Nanobody design against a bacterial carrier domain

A leucine on a helix lies in the middle of this binding site, surrounded by other aliphatic side chains and flanked by two glutamates. The target is a carrier domain-containing protein from Bacteria candidate phyla, possibly a single domain of it. All structures and effects described here are predictions from models, untested by experiment.

Target sequence: MRRAAGTGPAFMTDRDALLEALRAIVARVAGPTRAPAGDMGAETPLTEGGWWLDSVELLEVIVACETEFGITFEPASDLVDDAFRTLGTLAAVIQTKNPELSRA

Starting nanobody: EVQLVESGGGLVQPGGSLRLSCAASGGTSGRSIMGWFRQAPGKEREFVAAILWKYQLTAYADSVKGRFTISADNSKNTAYLQMNSLKPEDTAVYYCAKYRNSRWADWGQGTLVTVSS

Folding the sequences together gives this model.
């Protein structure tokens, strides 16, 4: 078991790996013509101003996250507020649901 | 094999209401996304509404927001489309479908809704 403290510039954080996996999911759902050019970060919106996902595509992202990361959302706590505003807010929810994603 | 069967269509006057049902005979997983589409004569099939079964999260086409409501009843493996304030332009065959593999599939046979005086 690896103790990942998330320190030092030579190591990627487990959050960075999660953000990359989330980007791949979102890019697959959005399709090749809508992926934001070059700039992909935690604050990129999933909808207007960023990935431009529509409401059905957001539902698909939810299903893909459950499948990919082996999690189950709790609607009352996980799917409220702006949980799906950006890649970063989504990553934070996923990390709370599957702590193993912080131990690569 | 999943089979979807629509029902509840009929003739209704403008301003009236109908509730459509989409029964899933093979069961539904909690991760199912189910949707309603419609096709008017001479037009392409268009999206109406969708629901992520597990969380009852919904999506709607702009043309039906505020008038139509999609819902699901897990105990009956059935999704519903409540259509209020119907207009003649809502006249169409309504189909339900299941979203899987990034595409809509398992289409039902359709139920006709006619909105006319």
């Amino acid at each position: 078991m690896r103790r990942a403290a998330g320190t030092g510039p030579a190591f990627m954080t487990d959050r960075d790996a999660l953000l990359e996996a989330l980007r791949a999911i979102v890019a697959r759902v959005a399709g090749p013509t809508r992926a934001p050019a070059g700039d992909m970060g935690a604050e990129t919106p999933l909808t207007e101003g960023g990935w431009w996902l529509d409401s059905v595509e957001l539902l698909e992202v939810i299903v893909a996250c459950e499948t990919e990361f082996g999690i189950t959302f709790e609607p009352a706590s996980d799917l409220v507020d702006d949980a799906f505003r950006t890649l970063g807010t989504l990553a934070a929810v996923i990390q709370t649901k599957n702590p193993e994603l912080s131990r690569a | 094999e999943v089979q979807l069967v629509e029902s509840g269509g009929g003739l209704v006057q403008p301003g009236g209401s109908l509730r459509l049902s989409c029964a899933a005979s093979g069961g539904t997983s909690g991760r199912s996304i189910m949707g309603w589409f419609r096709q008017a004569p001479g037009k392409e099939r268009e999206f109406v509404a969708a629901i992520l079964w597990k969380y009852q999260l919904t999506a709607y086409a702009d043309s039906v927001k505020g008038r139509f409501t999609i819902s699901a009843d897990n105990s009956k493996n059935t999704a519903y489309l409540q259509m209020n304030s119907l207009k003649p332009e809502d006249t169409a065959v309504y189909y339900c479908a299941k979203y899987r593999n990034s595409r809509w599939a398992d289409w039902g046979q359709g139920t006709l809704v006619t909105v006319s005086s």

Residues are numbered sequentially along each chain, with no antibody numbering scheme. At the start, the binder's I33, L52 and L57 gather around that leucine, target L59, while its F47 and W104 cover target V56. Binder Y99 and S102 hydrogen-bond to target E60, and binder K54 and Y55 engage target E66. Each trial makes substitutions in the nanobody and is compared with the parent sequence, the best design up to that point.

Trial 1. L57I is expected to give a weaker binder. The leucine, in CDR2, rests against target L59, whereas the isoleucine variant cannot be placed reliably on the target. Both side chains are hydrophobic and equal in size, so the position of the branch probably matters.

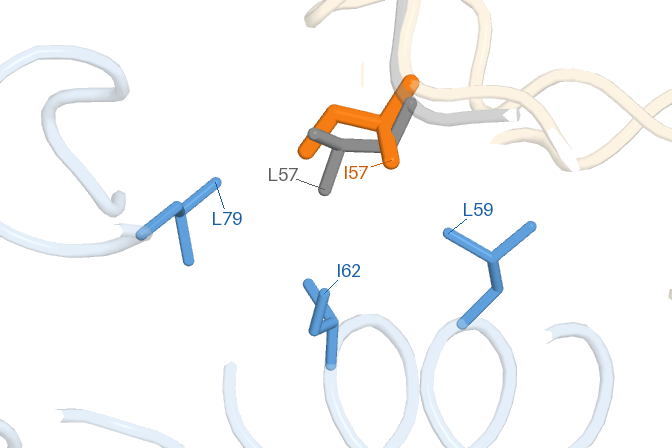
L57I near target L59, I62 and L79, with the old side chain gray, the new one orange and target residues blue. In every panel, a dashed line is a polar contact in that particular model; the discussion ignores those that don't recur across predictions.

Trial 2. With I51T, also in CDR2, a weaker binder is expected. Both residues only graze target L59, so the contacts do not explain the loss.

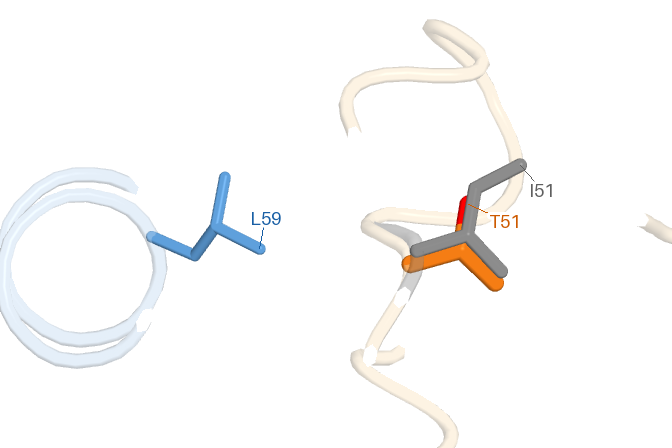
I51T beside target L59.

Trial 3. L52A is expected to be a much weaker binder. The leucine lies across target L59, I62 and V63, a hydrophobic patch on the helix, and with alanine no dependable complex emerges. A methyl group is presumably too small to cover this patch.

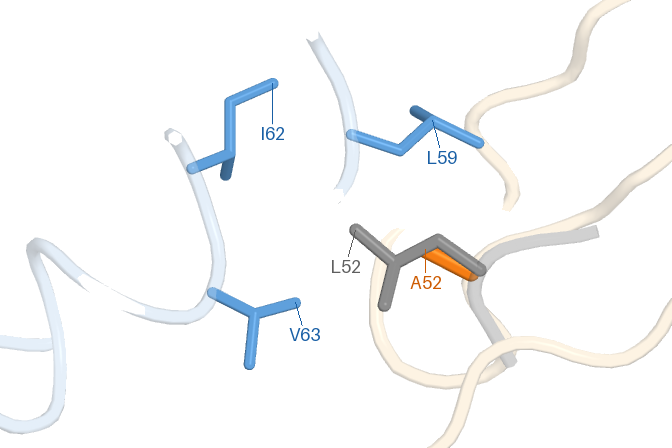
L52A with target L59, I62 and V63.

Trial 4. R31Y and Y55L together are expected to make a stronger binder. In CDR1, R31 leans on target V63, while Y31 finds no lasting partner. In CDR2, Y55 hydrogen-bonds to target E66 and the F73 backbone and lies against P75 and L79; L55 only brushes I62, E66, F73 and P75. New contacts appear elsewhere: binder S32 meets target V63, binder L57 reaches target P75, and the backbone of binder S102 bonds to target E60. The nanobody may be settling differently, though neither substitution can be credited alone. Both enter the parent sequence.

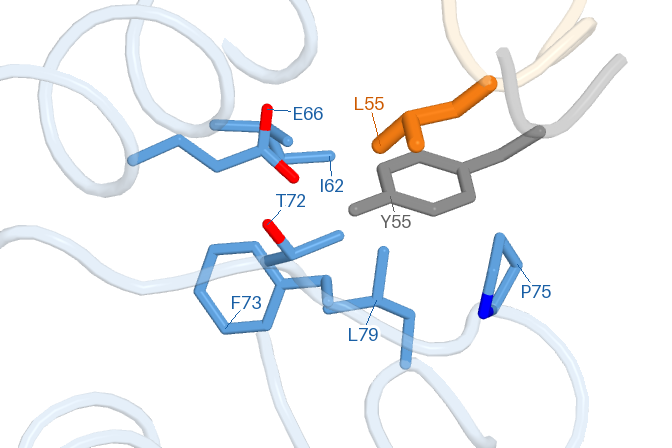
Y55L among target I62, E66, F73, P75 and L79.

Trial 5. L55Q yields what is expected to be a much weaker binder. The leucine's light contacts with target I62, E66, F73 and P75 give way to an uncertain binding mode. A polar amide may suit this largely nonpolar corner poorly.

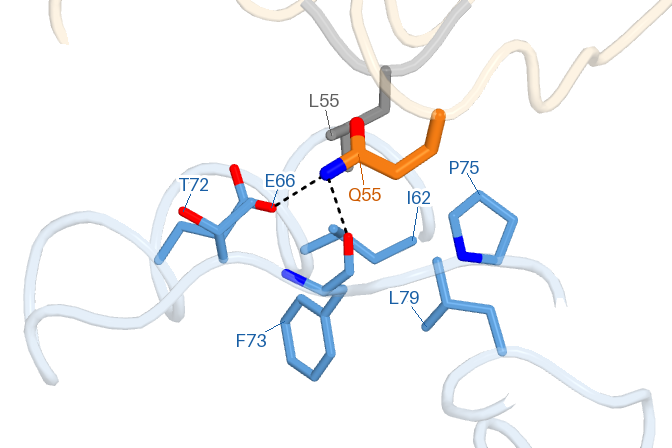
L55Q near target I62, E66, F73 and P75.

Trial 6. For L57S, the expectation is a much weaker binder. L57 now spans target L59 and P75, and the serine variant has no reliable placement. Taken with L57I, this suggests that the position needs both the nonpolar bulk and the shape of leucine.

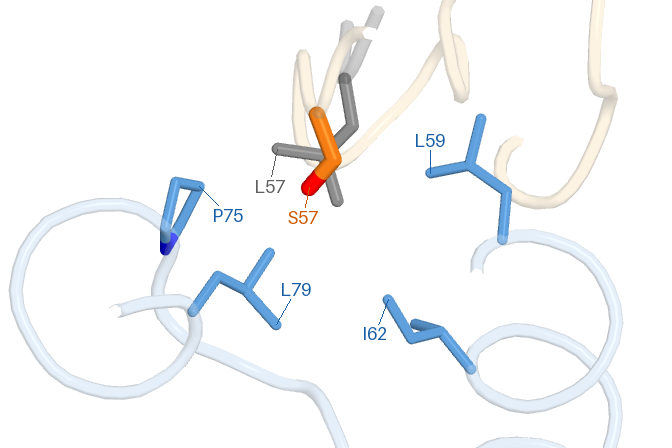
L57S with target L59, I62, P75 and L79.

Trial 7. S102Y, in CDR3, is expected to bind about as well as the parent sequence. Serine hydrogen-bonds to target E60 through both side chain and backbone; tyrosine gives up these bonds and lies against target R28, V29 and A64. The new packing seems to just offset the loss, and serine stays.

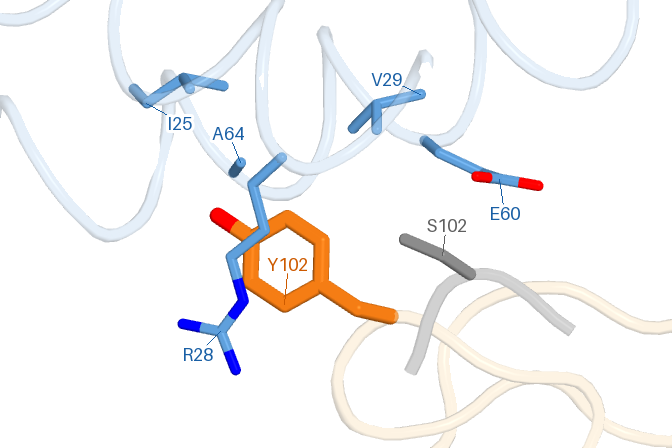
S102Y near target R28, V29, E60 and A64.

Trial 8. Combining L55W with Y99N is expected to produce a much weaker binder. In the parent sequence, L55 skims the target around P75, while Y99 in CDR3 touches target V56 and hydrogen-bonds to E60. The variant cannot be positioned with confidence. Tryptophan may crowd its corner, or asparagine may be too short to replace tyrosine; the trial cannot separate these possibilities.

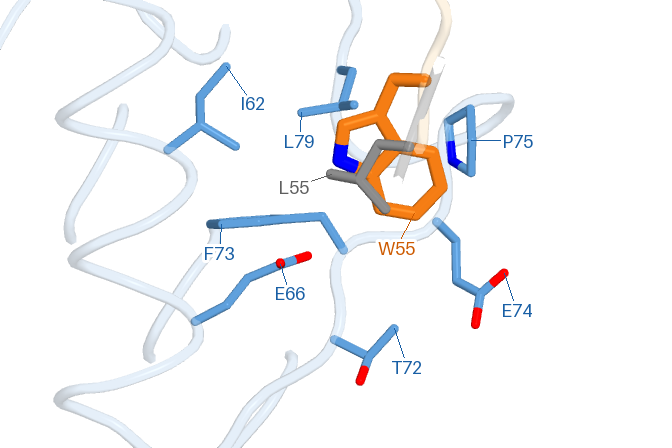
L55W among target I62, E66, F73, P75 and L79.

Trial 9. The variant with S32A and L52F is expected to be a much weaker binder. S32 contacts target V63 and L52 covers target L59, I62 and V63, but no convincing complex forms once both are replaced. A rigid ring may fit the patch badly, although the lost serine hydroxyl could also contribute.

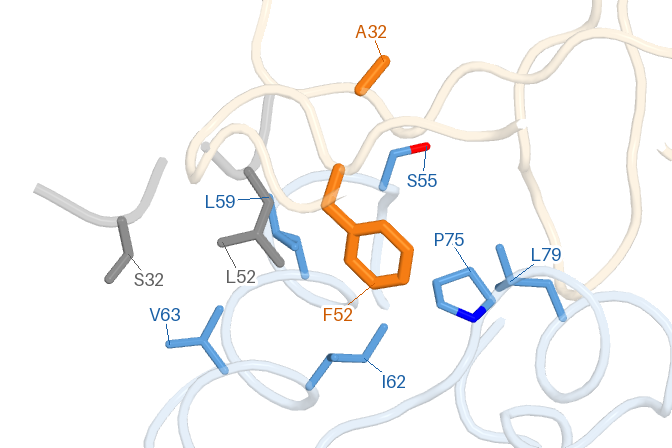
L52F and S32A near target L59, I62 and V63.

Trial 10. A weaker binder is expected from A59S. The CDR2 alanine sits against target S55, and serine forms a hydrogen bond to the same residue. Such a bond need not help, since a hydroxyl must shed water to make it, and that cost may outweigh the gain here.

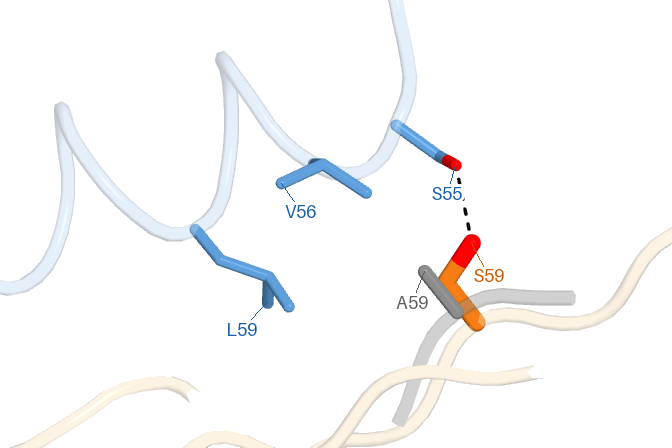
A59S beside target S55, V56 and L59.

Trial 11. A59G is expected to be a much weaker binder. It removes the methyl group that touches target S55, and the nanobody's placement becomes uncertain. Lost packing and a more flexible backbone are both plausible causes.

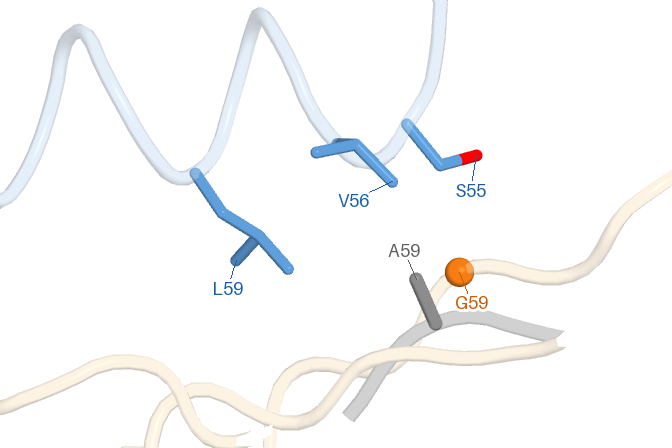
A59G beside target S55, V56 and L59.

Trial 12. Y99R is expected to be a stronger binder. Arginine keeps the tyrosine's contacts with target V56 and E60 and turns the hydrogen bond to E60 into a salt bridge. Binder Y31 also settles onto target V63 and T67, as binder S32 leaves V63. Pairing a positive charge with the glutamate while preserving the packing likely explains the gain. R99 joins the parent sequence.

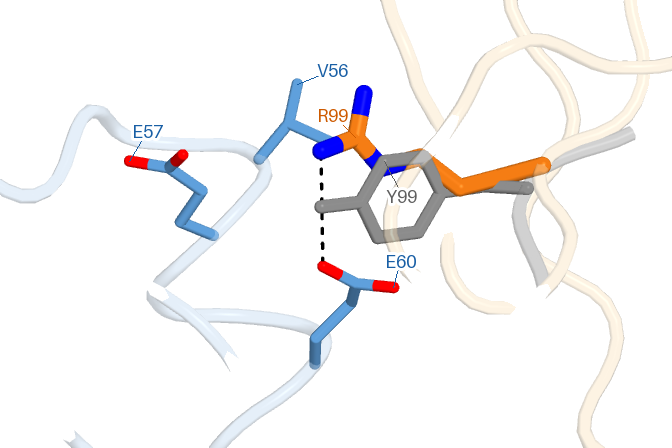
Y99R near target V56, E57 and E60.

Trial 13. S102Y, now made alongside R99, is expected to give a stronger binder. Serine's hydrogen bonds to target E60 again disappear, but this time the tyrosine hydrogen-bonds to target R28 and lies against R28, V29 and E60. The parent sequence differs from that of trial 7 only at position 99, so the value of this substitution depends on that residue. Perhaps R99 satisfies E60 well enough to make the serine dispensable. Y102 is carried forward.

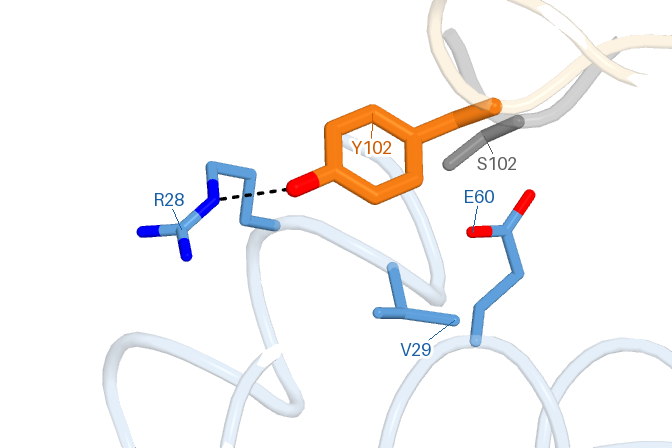
S102Y with target R28, V29 and E60.

Trial 14. With A59L, expected binding is essentially unchanged. The leucine extends the alanine's contact with target S55 to target V56 and L59, but binder Y102 loses its hydrogen bond to target R28. These effects may cancel, and alanine is retained. Together with the serine and glycine variants, this suggests a preference for a nonpolar side chain, with some freedom in size.

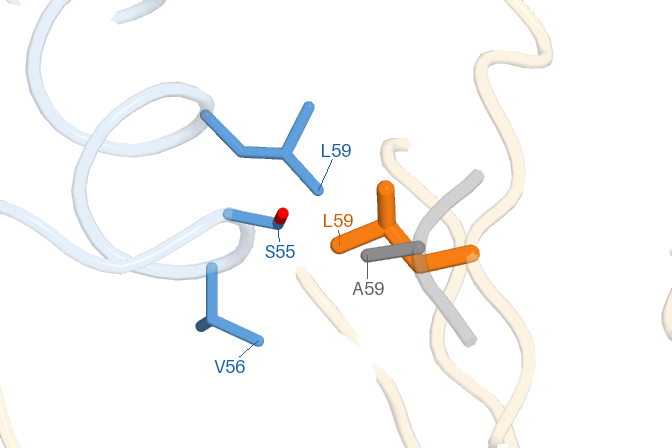
A59L beside target S55, V56 and L59.

Trial 15. L55I paired with R99K is expected to make a much weaker binder. Isoleucine presses on target P75, which leucine only skims, while lysine loses the arginine's salt bridge to target E60 and hardly reaches V56. Binder I33 gains target V63, but binder Y31 leaves target T67 and binder L52 leaves target L59. The lost salt bridge is a plausible cause, though neither substitution is tested alone.

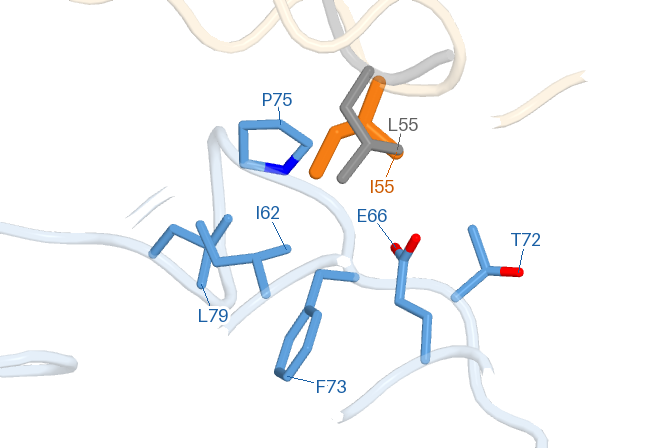
L55I near target I62, E66, F73 and P75.

Trial 16. From K54L, a much weaker binder is expected. The CDR2 lysine forms a salt bridge with target E66, which leucine merely grazes, and binder Y31 also slips off target T67. The glutamate appears to need a charged partner that a hydrocarbon side chain cannot supply.

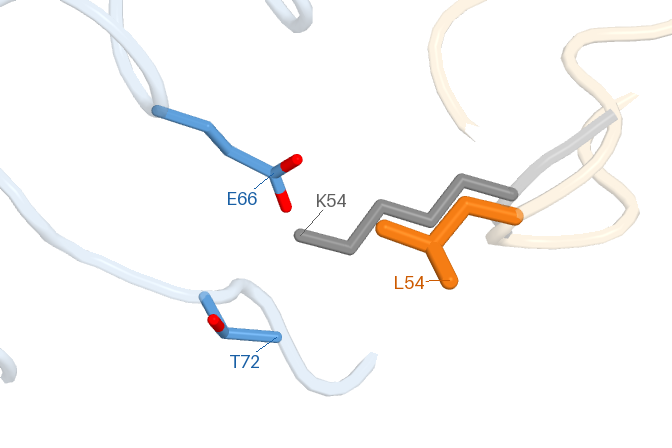
K54L with target E66 and T72.

Trial 17. L52M is expected to be a weaker binder. Methionine keeps the contact with target V63 but loses those with L59 and I62. Binder I33 picks up target V63 and binder K54 hydrogen-bonds to target T72, without making up the difference. An unbranched chain seems to cover the patch less well than leucine.

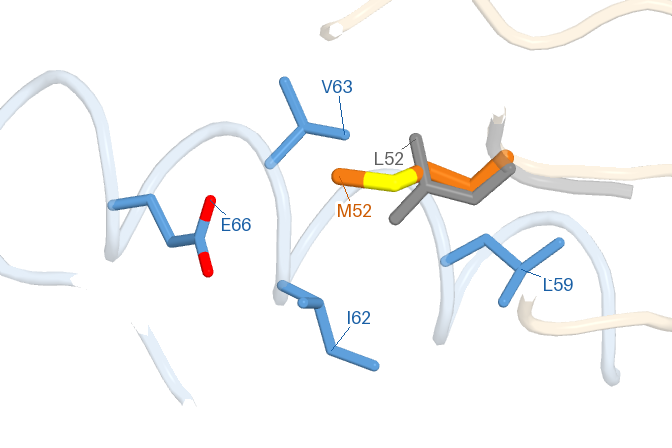
L52M near target L59, I62, V63 and E66.

The best design overall comes from trial 13 and carries R31Y, Y55L, Y99R and S102Y. It is expected to be a much stronger binder than the starting nanobody, and its predicted interface is moderately confident.

Final nanobody: EVQLVESGGGLVQPGGSLRLSCAASGGTSGYSIMGWFRQAPGKEREFVAAILWKLQLTAYADSVKGRFTISADNSKNTAYLQMNSLKPEDTAVYYCAKRRNYRWADWGQGTLVTVSS

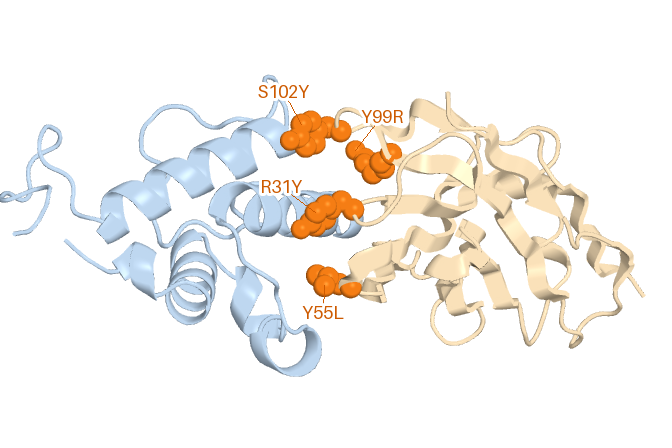
The final complex, with the target pale blue, the binder pale orange and side chains that differ from the start as orange spheres.

The predictions favor a binder that covers the target's hydrophobic center closely and offers a positive charge to each flanking glutamate. Leucine is preferred at binder position 52, over target L59, I62 and V63, and at position 57, against target L59, P75 and L79. Binder K54 pairs with target E66 and binder R99 with target E60. With R99 present, tyrosine at 102 extends the interface to target R28 and V29. Binder position 59 accepts alanine or leucine beside target S55. Binder Y31, lying on target V63, E66 and T67, and binder L55 are favored as a pair. Binder I33, F47 and W104 complete the packing over target L59 and V56, but are never varied.

The predictions argue against shrinking or reshaping the binder's leucines at 52 and 57, removing the charge at 54, or placing threonine at 51, glutamine at 55, or serine or glycine at 59. Tryptophan or isoleucine at 55, asparagine or lysine at 99, phenylalanine at 52 and alanine at 32 fare poorly only in combinations, so their individual effects remain uncertain.